# Interface variants of a minibinder against HPr

Target, the bacterial phosphocarrier protein HPr: MQQNTVRIQSEVGLHARPAAQFVKLARQFNSKISVACNGKKVDAKSLVRVLSVGAGKDAEIEITAEGDDEQKAIAALAELIQNNFVEQ

Starting design, a 70-residue minibinder: SRLKKIASIIKKIRDFISIIAELISELVGLAENGIKEDDGESFREKVRTIFRTIYNLAKDIVESIIDLLN

The predicted pose of the binder on its target:
């Protein structure tokens, strides 16, 4: 199991397009991935659930990954957030 | 430049279509599998989140178009 806490730097938070990018990337990994914020912990592979977390600008989210590719998953998702959702 | 604004708007529209398709797919999945409360949110709240997201995306595109025209 890997965990990482990252701060949302996007002006709109983890909404709409940033959330879609996050979920799309999370789905590329086999690990079970969760996002926790505002006292909620949700499946990171569901766009609806990630959107409902309500992570705004400067919110800190905790990403948890558990599986064969958990390190790659955490690294990729943290990097996406730290790069403010810029496509690579 | 005006060309960069147009490219950005086109990307936003493409993203909008993709996000709507994904949201509809998840909503259909929820309806087909029955309502679950394993993450603490009701079906009604998930539907509200979907509509709010679509509205905000559409608003952003409209505002970008208005900015391009000014």

The binder sets two helices and their connecting loop against a largely helical face of HPr. Target residues A16, A20, L47, V48 and L51 form a nonpolar patch, bordered by the positively charged R17, R27, K40 and R49 and the polar S46 and S52. All structures and binding effects described here are computed, not measured.

## The helical face

The first variant combines I50E and T53I in binder helix 2, where I50 rests on target V48 and T53 on target A16 and L51. The predicted hold on the target is looser, and the variant cannot be placed reliably. A carboxylate beside nonpolar V48 may be costly, but the two changes are not tested separately.

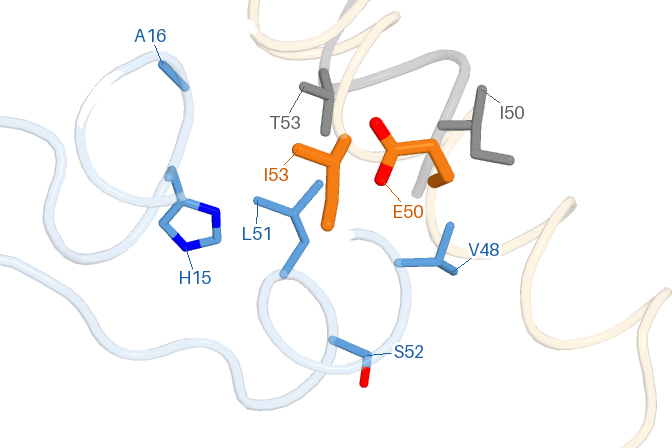
I50E and T53I near target A16, V48 and L51, with old side chains in gray, new ones in orange and target residues in blue. Dashes in these pictures mark polar contacts in a single prediction; the text counts only contacts that most of the models share.

E26N and L30Y alter helix 1. Binder E26 forms a salt bridge with target R27, hydrogen-bonds to S46 and the backbone of L47 and V48, and lies against those three residues; binder L30 only grazes target R49. When the pair is introduced, predicted binding weakens and the pose becomes uncertain. Asparagine, shorter and neutral, probably cannot reproduce the glutamate's network.

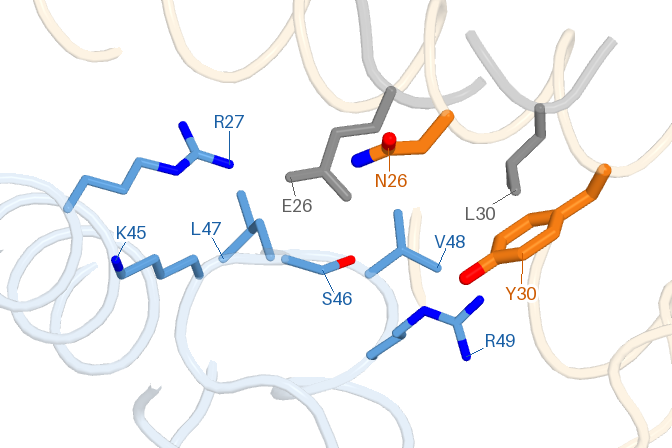
E26N and L30Y near target R27, S46, L47, V48 and R49.

K46Q replaces a binder lysine that touches target V48 and sits near the like charge of R49. Computed affinity does not depart from that of the starting design, which is kept. The glutamine retains the V48 contact, while binder I19 gains target A16 and binder D39 loses its salt bridge to R49. Removing the repulsion appears insufficient by itself.

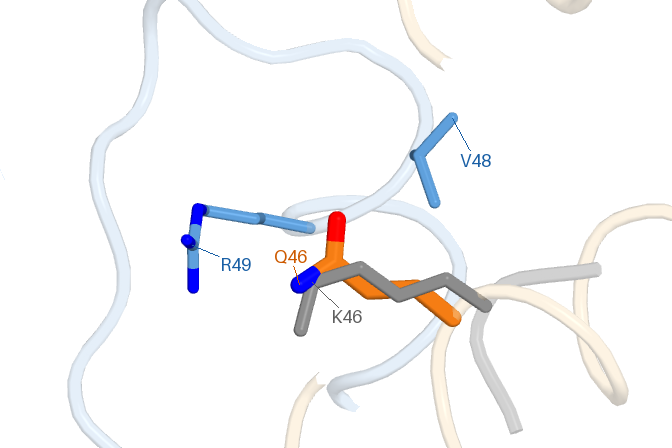
K46Q beside target V48 and R49.

L57S changes a helix 2 leucine that lies against target A16. Relative to the starting design, it weakens the modelled association, and no dependable pose emerges. A small polar serine likely leaves this end of the nonpolar patch poorly covered.

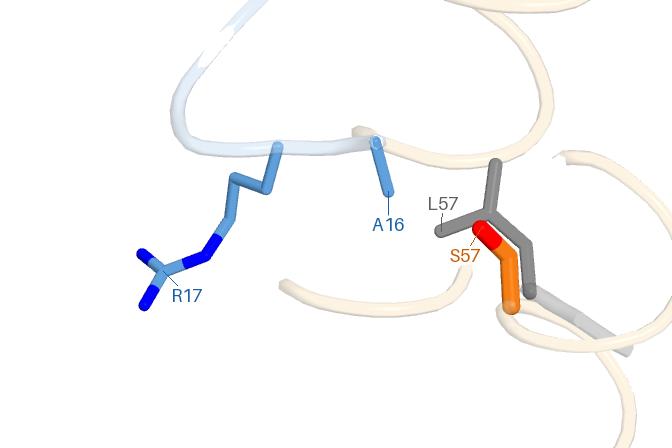
L57S beside target A16 and R17.

## Helix 1 and the charged border

K11A removes a binder charge close to target R17, and E26R reverses the charge that pairs with target R27. The expected hold is looser, with no clear binding geometry. Placing one arginine opposite another plausibly outweighs any relief near R17.

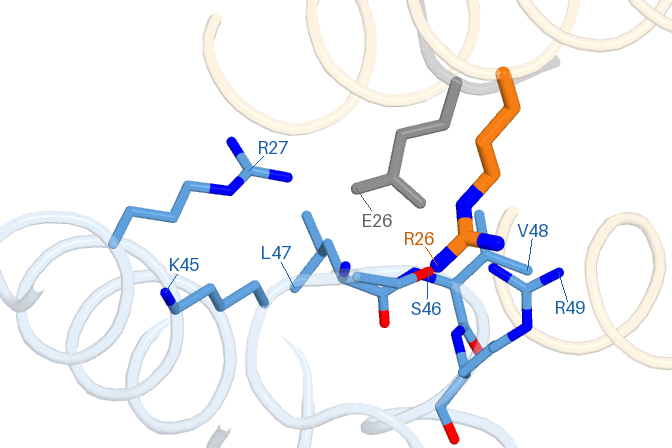
E26R laid onto the earlier design's pose, near target R27, S46, L47 and V48.

L23Y enlarges a binder leucine seated on target L47 and V48, while E26K replaces the glutamate bonded to target R27 and S46. With both introduced, predicted binding is weakened and the contacts are unresolved. Lysine cannot accept the glutamate's hydrogen bonds and may repel R27; the tyrosine may also crowd the patch.

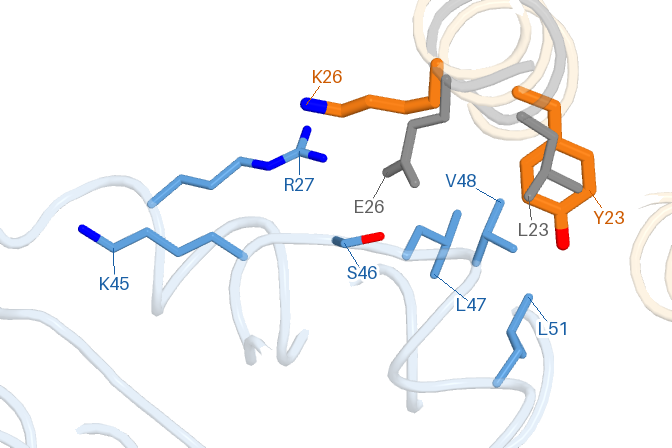
L23Y and E26K laid onto the earlier design's pose, near target R27, S46, L47 and V48.

K11R and E22D preserve charge at two binder positions: K11 lies near target R17, and E22 pairs with target R27 while touching L47. Computed affinity is about level, so the starting design stays. Binder D22 keeps both interactions and R11 makes no lasting contact, suggesting that position 22 tolerates a shorter side chain.

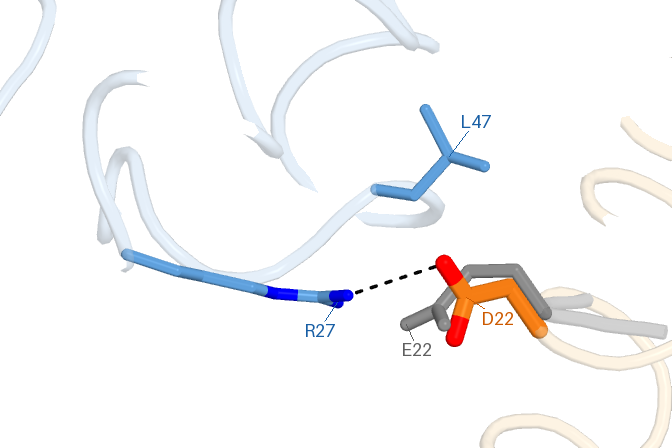
E22D beside target R27 and L47.

E22T replaces the same glutamate, and K46L replaces the lysine next to target V48 and R49. Together they strengthen the predicted association, and this variant becomes the best design so far. Binder T22 gives up the R27 salt bridge but still touches L47, while binder L46 lies against both V48 and R49. Elsewhere, binder I19 reaches target A16, binder E45 pairs with target K40, and V48 gains packing from binder T49 while losing it from E26. Exchanging a repelled charge for nonpolar surface is a plausible cause, although neither change is isolated.

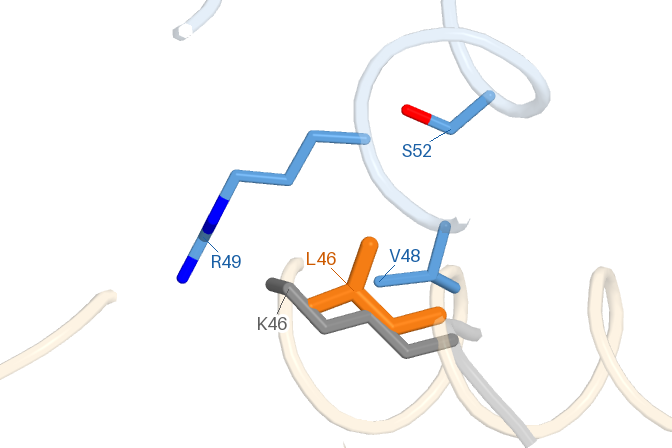
K46L beside target V48, R49 and S52.

## Around target V48 and L51

With T22 and L46 carried forward, L46Q and I50A alter two binder residues that touch target V48, the first also touching R49. The modelled hold is neither tighter nor looser, and the pair is not kept. Q46 retains only V48, A50 has no stable contact, and the contacts just gained by binder I19, E45 and T49 disappear. These losses either matter little or are offset in a way the contacts do not show.

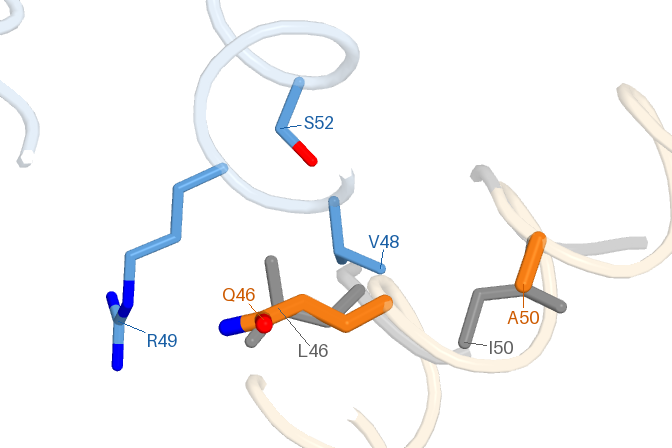
L46Q and I50A near target V48, R49 and S52.

E26W and E45Y put aromatic rings in place of the binder glutamates paired with target R27 and K40, respectively. When they enter the best design so far, predicted binding is greatly weakened, and no reliable complex results. Loss of the E26 hydrogen bonds and both salt bridges is a likely explanation.

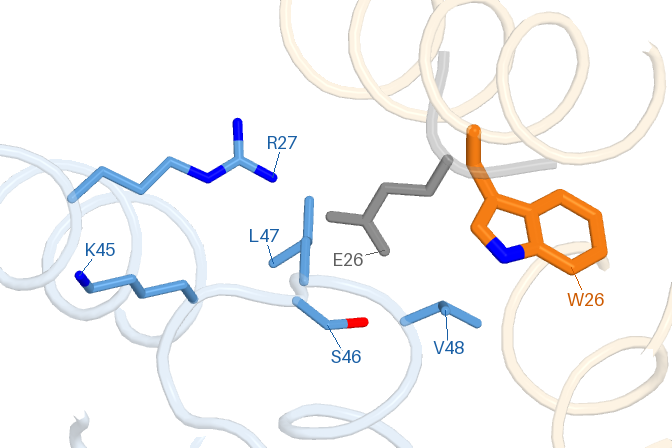
E26W laid onto the earlier design's pose, near target R27, S46, L47 and V48.

I19M changes the binder residue covering target A16, R17 and A20, and T49W the one against target V48 and L51. Computed affinity declines steeply, leaving the binder's position uncertain. Tryptophan may be too large for the threonine's space, though the flexible methionine could also contribute.

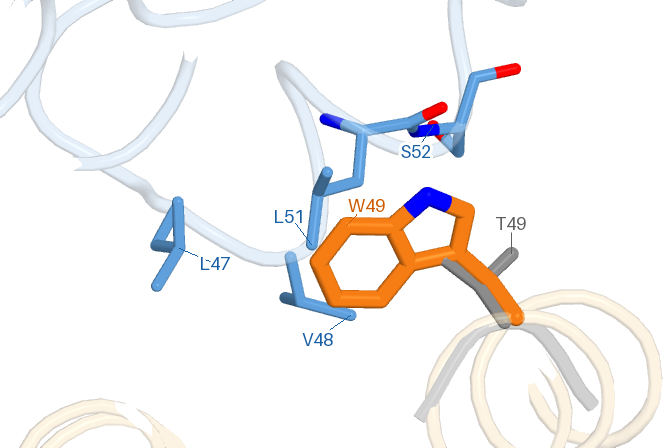
T49W laid onto the earlier design's pose, near target L47, V48, L51 and S52.

L46E and T49F replace the binder leucine on target V48 and R49 and the threonine on V48 and L51. Relative to the best design so far, the predicted association is far weaker, with no trustworthy pose. A bulky ring at position 49 is again a possible cause, as is a charge pressed against V48.

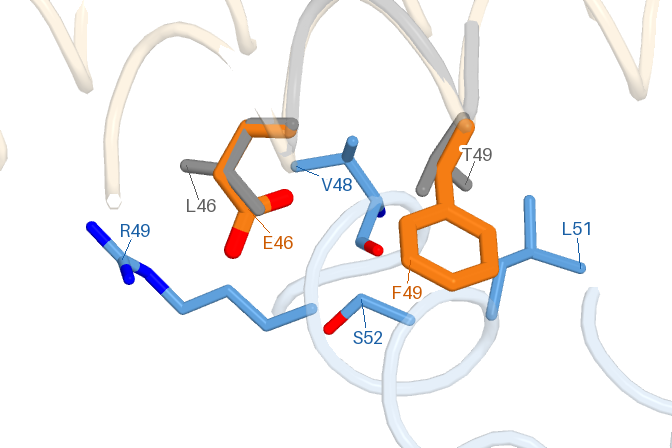
L46E and T49F laid onto the earlier design's pose, near target V48, R49 and L51.

## The loop and helix 2

S42V changes a binder loop serine that has no consistent contact with the target. The expected hold is much looser, and the variant cannot be positioned with confidence. Interface contacts do not explain this; the serine may support a loop shape that branched valine disfavors.

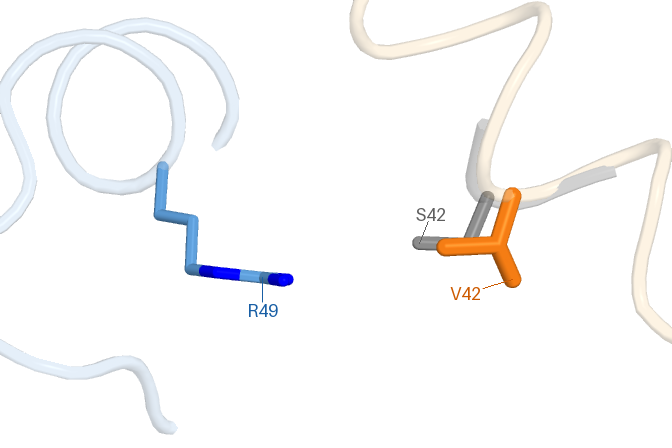
S42V near target R49.

I50A, now on its own, trims the binder isoleucine resting on target V48. When it is introduced, predicted binding improves, and the change is carried forward. The alanine only brushes V48, and binder E45 loses its salt bridge with target K40, so the contacts do not account for the gain. A smaller side chain may let the helices settle more comfortably on the patch.

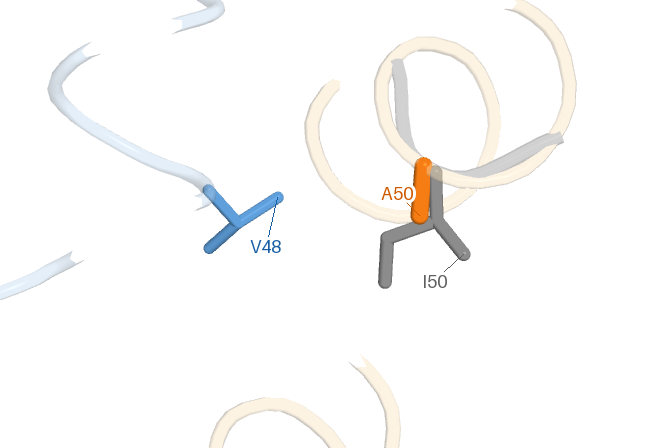
I50A beside target V48.

D38V and E41I make the binder loop less acidic. D38, initially paired with target R49, has no steady partner at this stage, while E41 pairs with target K40 and touches S52. Computed affinity improves, making this the best design so far. V38 lies against R49, and I41 against K40 and S52. Binder D39 now touches target V42 and hydrogen-bonds to the backbone of D43, and binder E45 regains its bridge to K40. The nonpolar side chains probably suit the long hydrocarbon stems of arginine and lysine, leaving nearby acids to meet the charged tips.

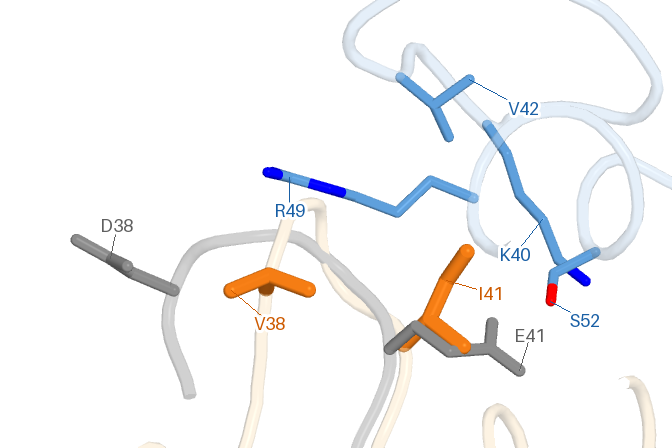
D38V and E41I near target K40, V42, R49 and S52.

L46Q replaces the binder leucine on target V48 and R49, and F51I changes a binder residue with no regular target contact. The pair does not appreciably alter the modelled association and is not retained. Q46 touches both V48 and R49, and I51 stays out of contact; binder D39 and T49 add packing on R49 and V48, respectively. Glutamine seems an adequate substitute for leucine in this setting.

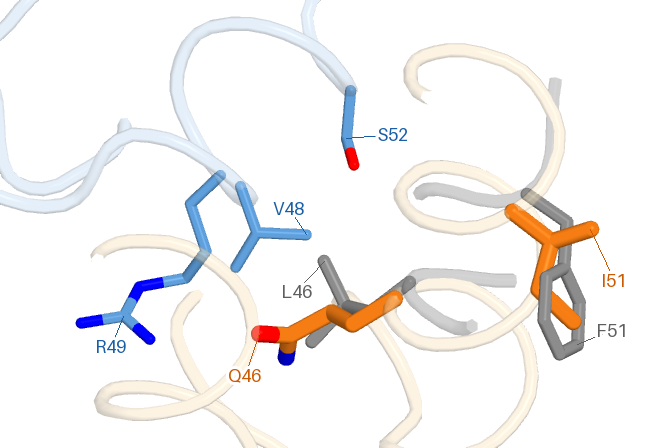
L46Q and F51I, shown with target V48, R49 and S52.

## The outer surface and helix 1

K36D in the binder loop and E63D in helix 2 affect residues that do not steadily engage HPr. With both introduced, predicted binding is essentially unchanged, and neither is kept. The aspartates find no target partner either, which probably explains the lack of effect.

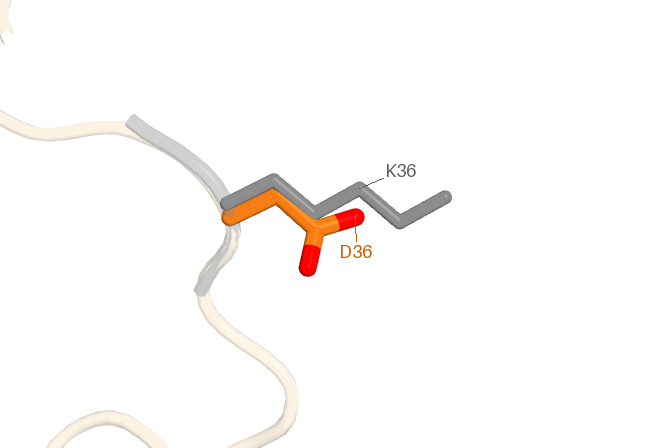
K36D, with no target residue close enough to be drawn.

K11R and E26W return to helix 1, where K11 lies near target R17 and now pairs with target E87, and E26 maintains its network with target R27, S46, L47 and V48. Computed affinity falls far below that of the best design so far, and the pose is undetermined. Because K11R is tolerated alongside E22D, the tryptophan is the likelier cause.

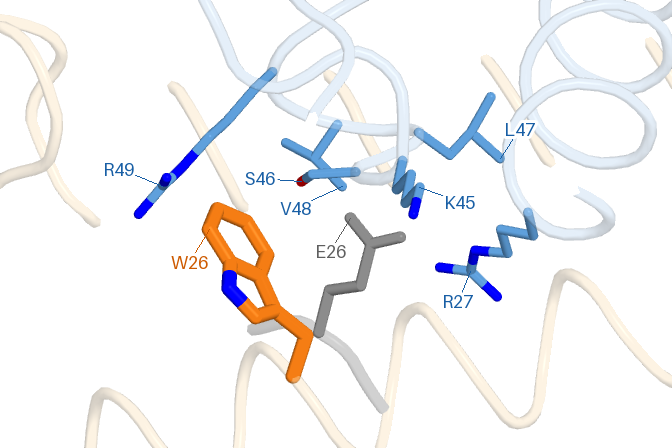
E26W near target R27, S46, L47 and V48.

F51I alone replaces the binder phenylalanine that lacks a steady target partner. Relative to the best design so far, the predicted association is about the same, and the change is not adopted. The isoleucine likewise makes no stable contact, and binder D15 comes near the like charge of target E87 without evident cost. Position 51 appears to have little bearing on the interface.

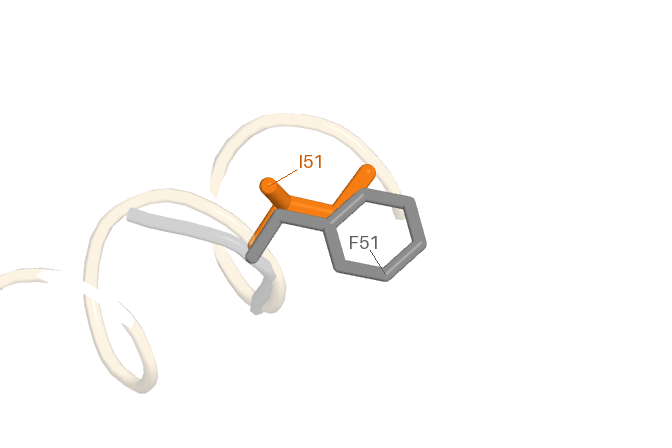
F51I, with no target residue close enough to be drawn.

## The complete interface

The best design overall carries E22T, D38V, E41I, K46L and I50A. It is predicted to bind far better than the starting design, and its interface is modelled with confidence.

Final sequence: SRLKKIASIIKKIRDFISIIATLISELVGLAENGIKEVDGISFRELVRTAFRTIYNLAKDIVESIIDLLN

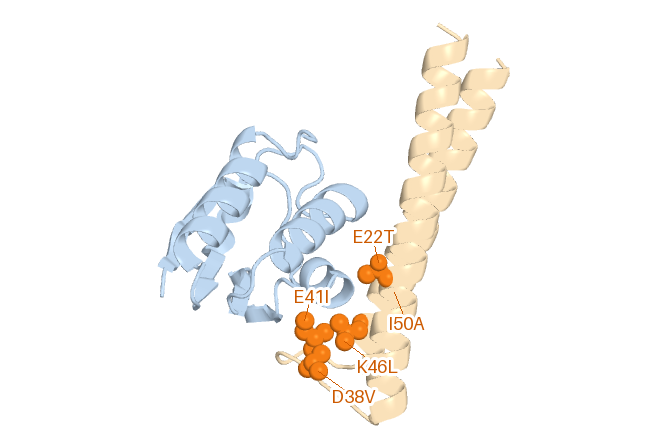
The final complex, with the target in pale blue, the binder in pale orange and side chains that differ from the start as orange spheres.

The predictions favor a glutamate at binder position 26, where it pairs with target R27 and hydrogen-bonds to S46 and the backbone of L47 and V48. Every variant replacing it fares worse, although each also carries a second change. Around it, binder I19, T22, L23, L46, T49, T53 and L57 cover the nonpolar patch with uncharged side chains of modest size. Position 46 suits leucine, with glutamine tolerated, and position 50 does better with alanine than isoleucine.

At the charged border, the models favor branched nonpolar residues at binder positions 38 and 41, with the binder acids D15, D39 and E45 meeting target R17, R49 and K40, respectively. They argue against serine at binder position 57 and valine in place of S42. On the less direct evidence of paired changes, they also disfavor shorter, positive or aromatic side chains at position 26, large rings at 49, and acids at 46 or 50 beside target V48.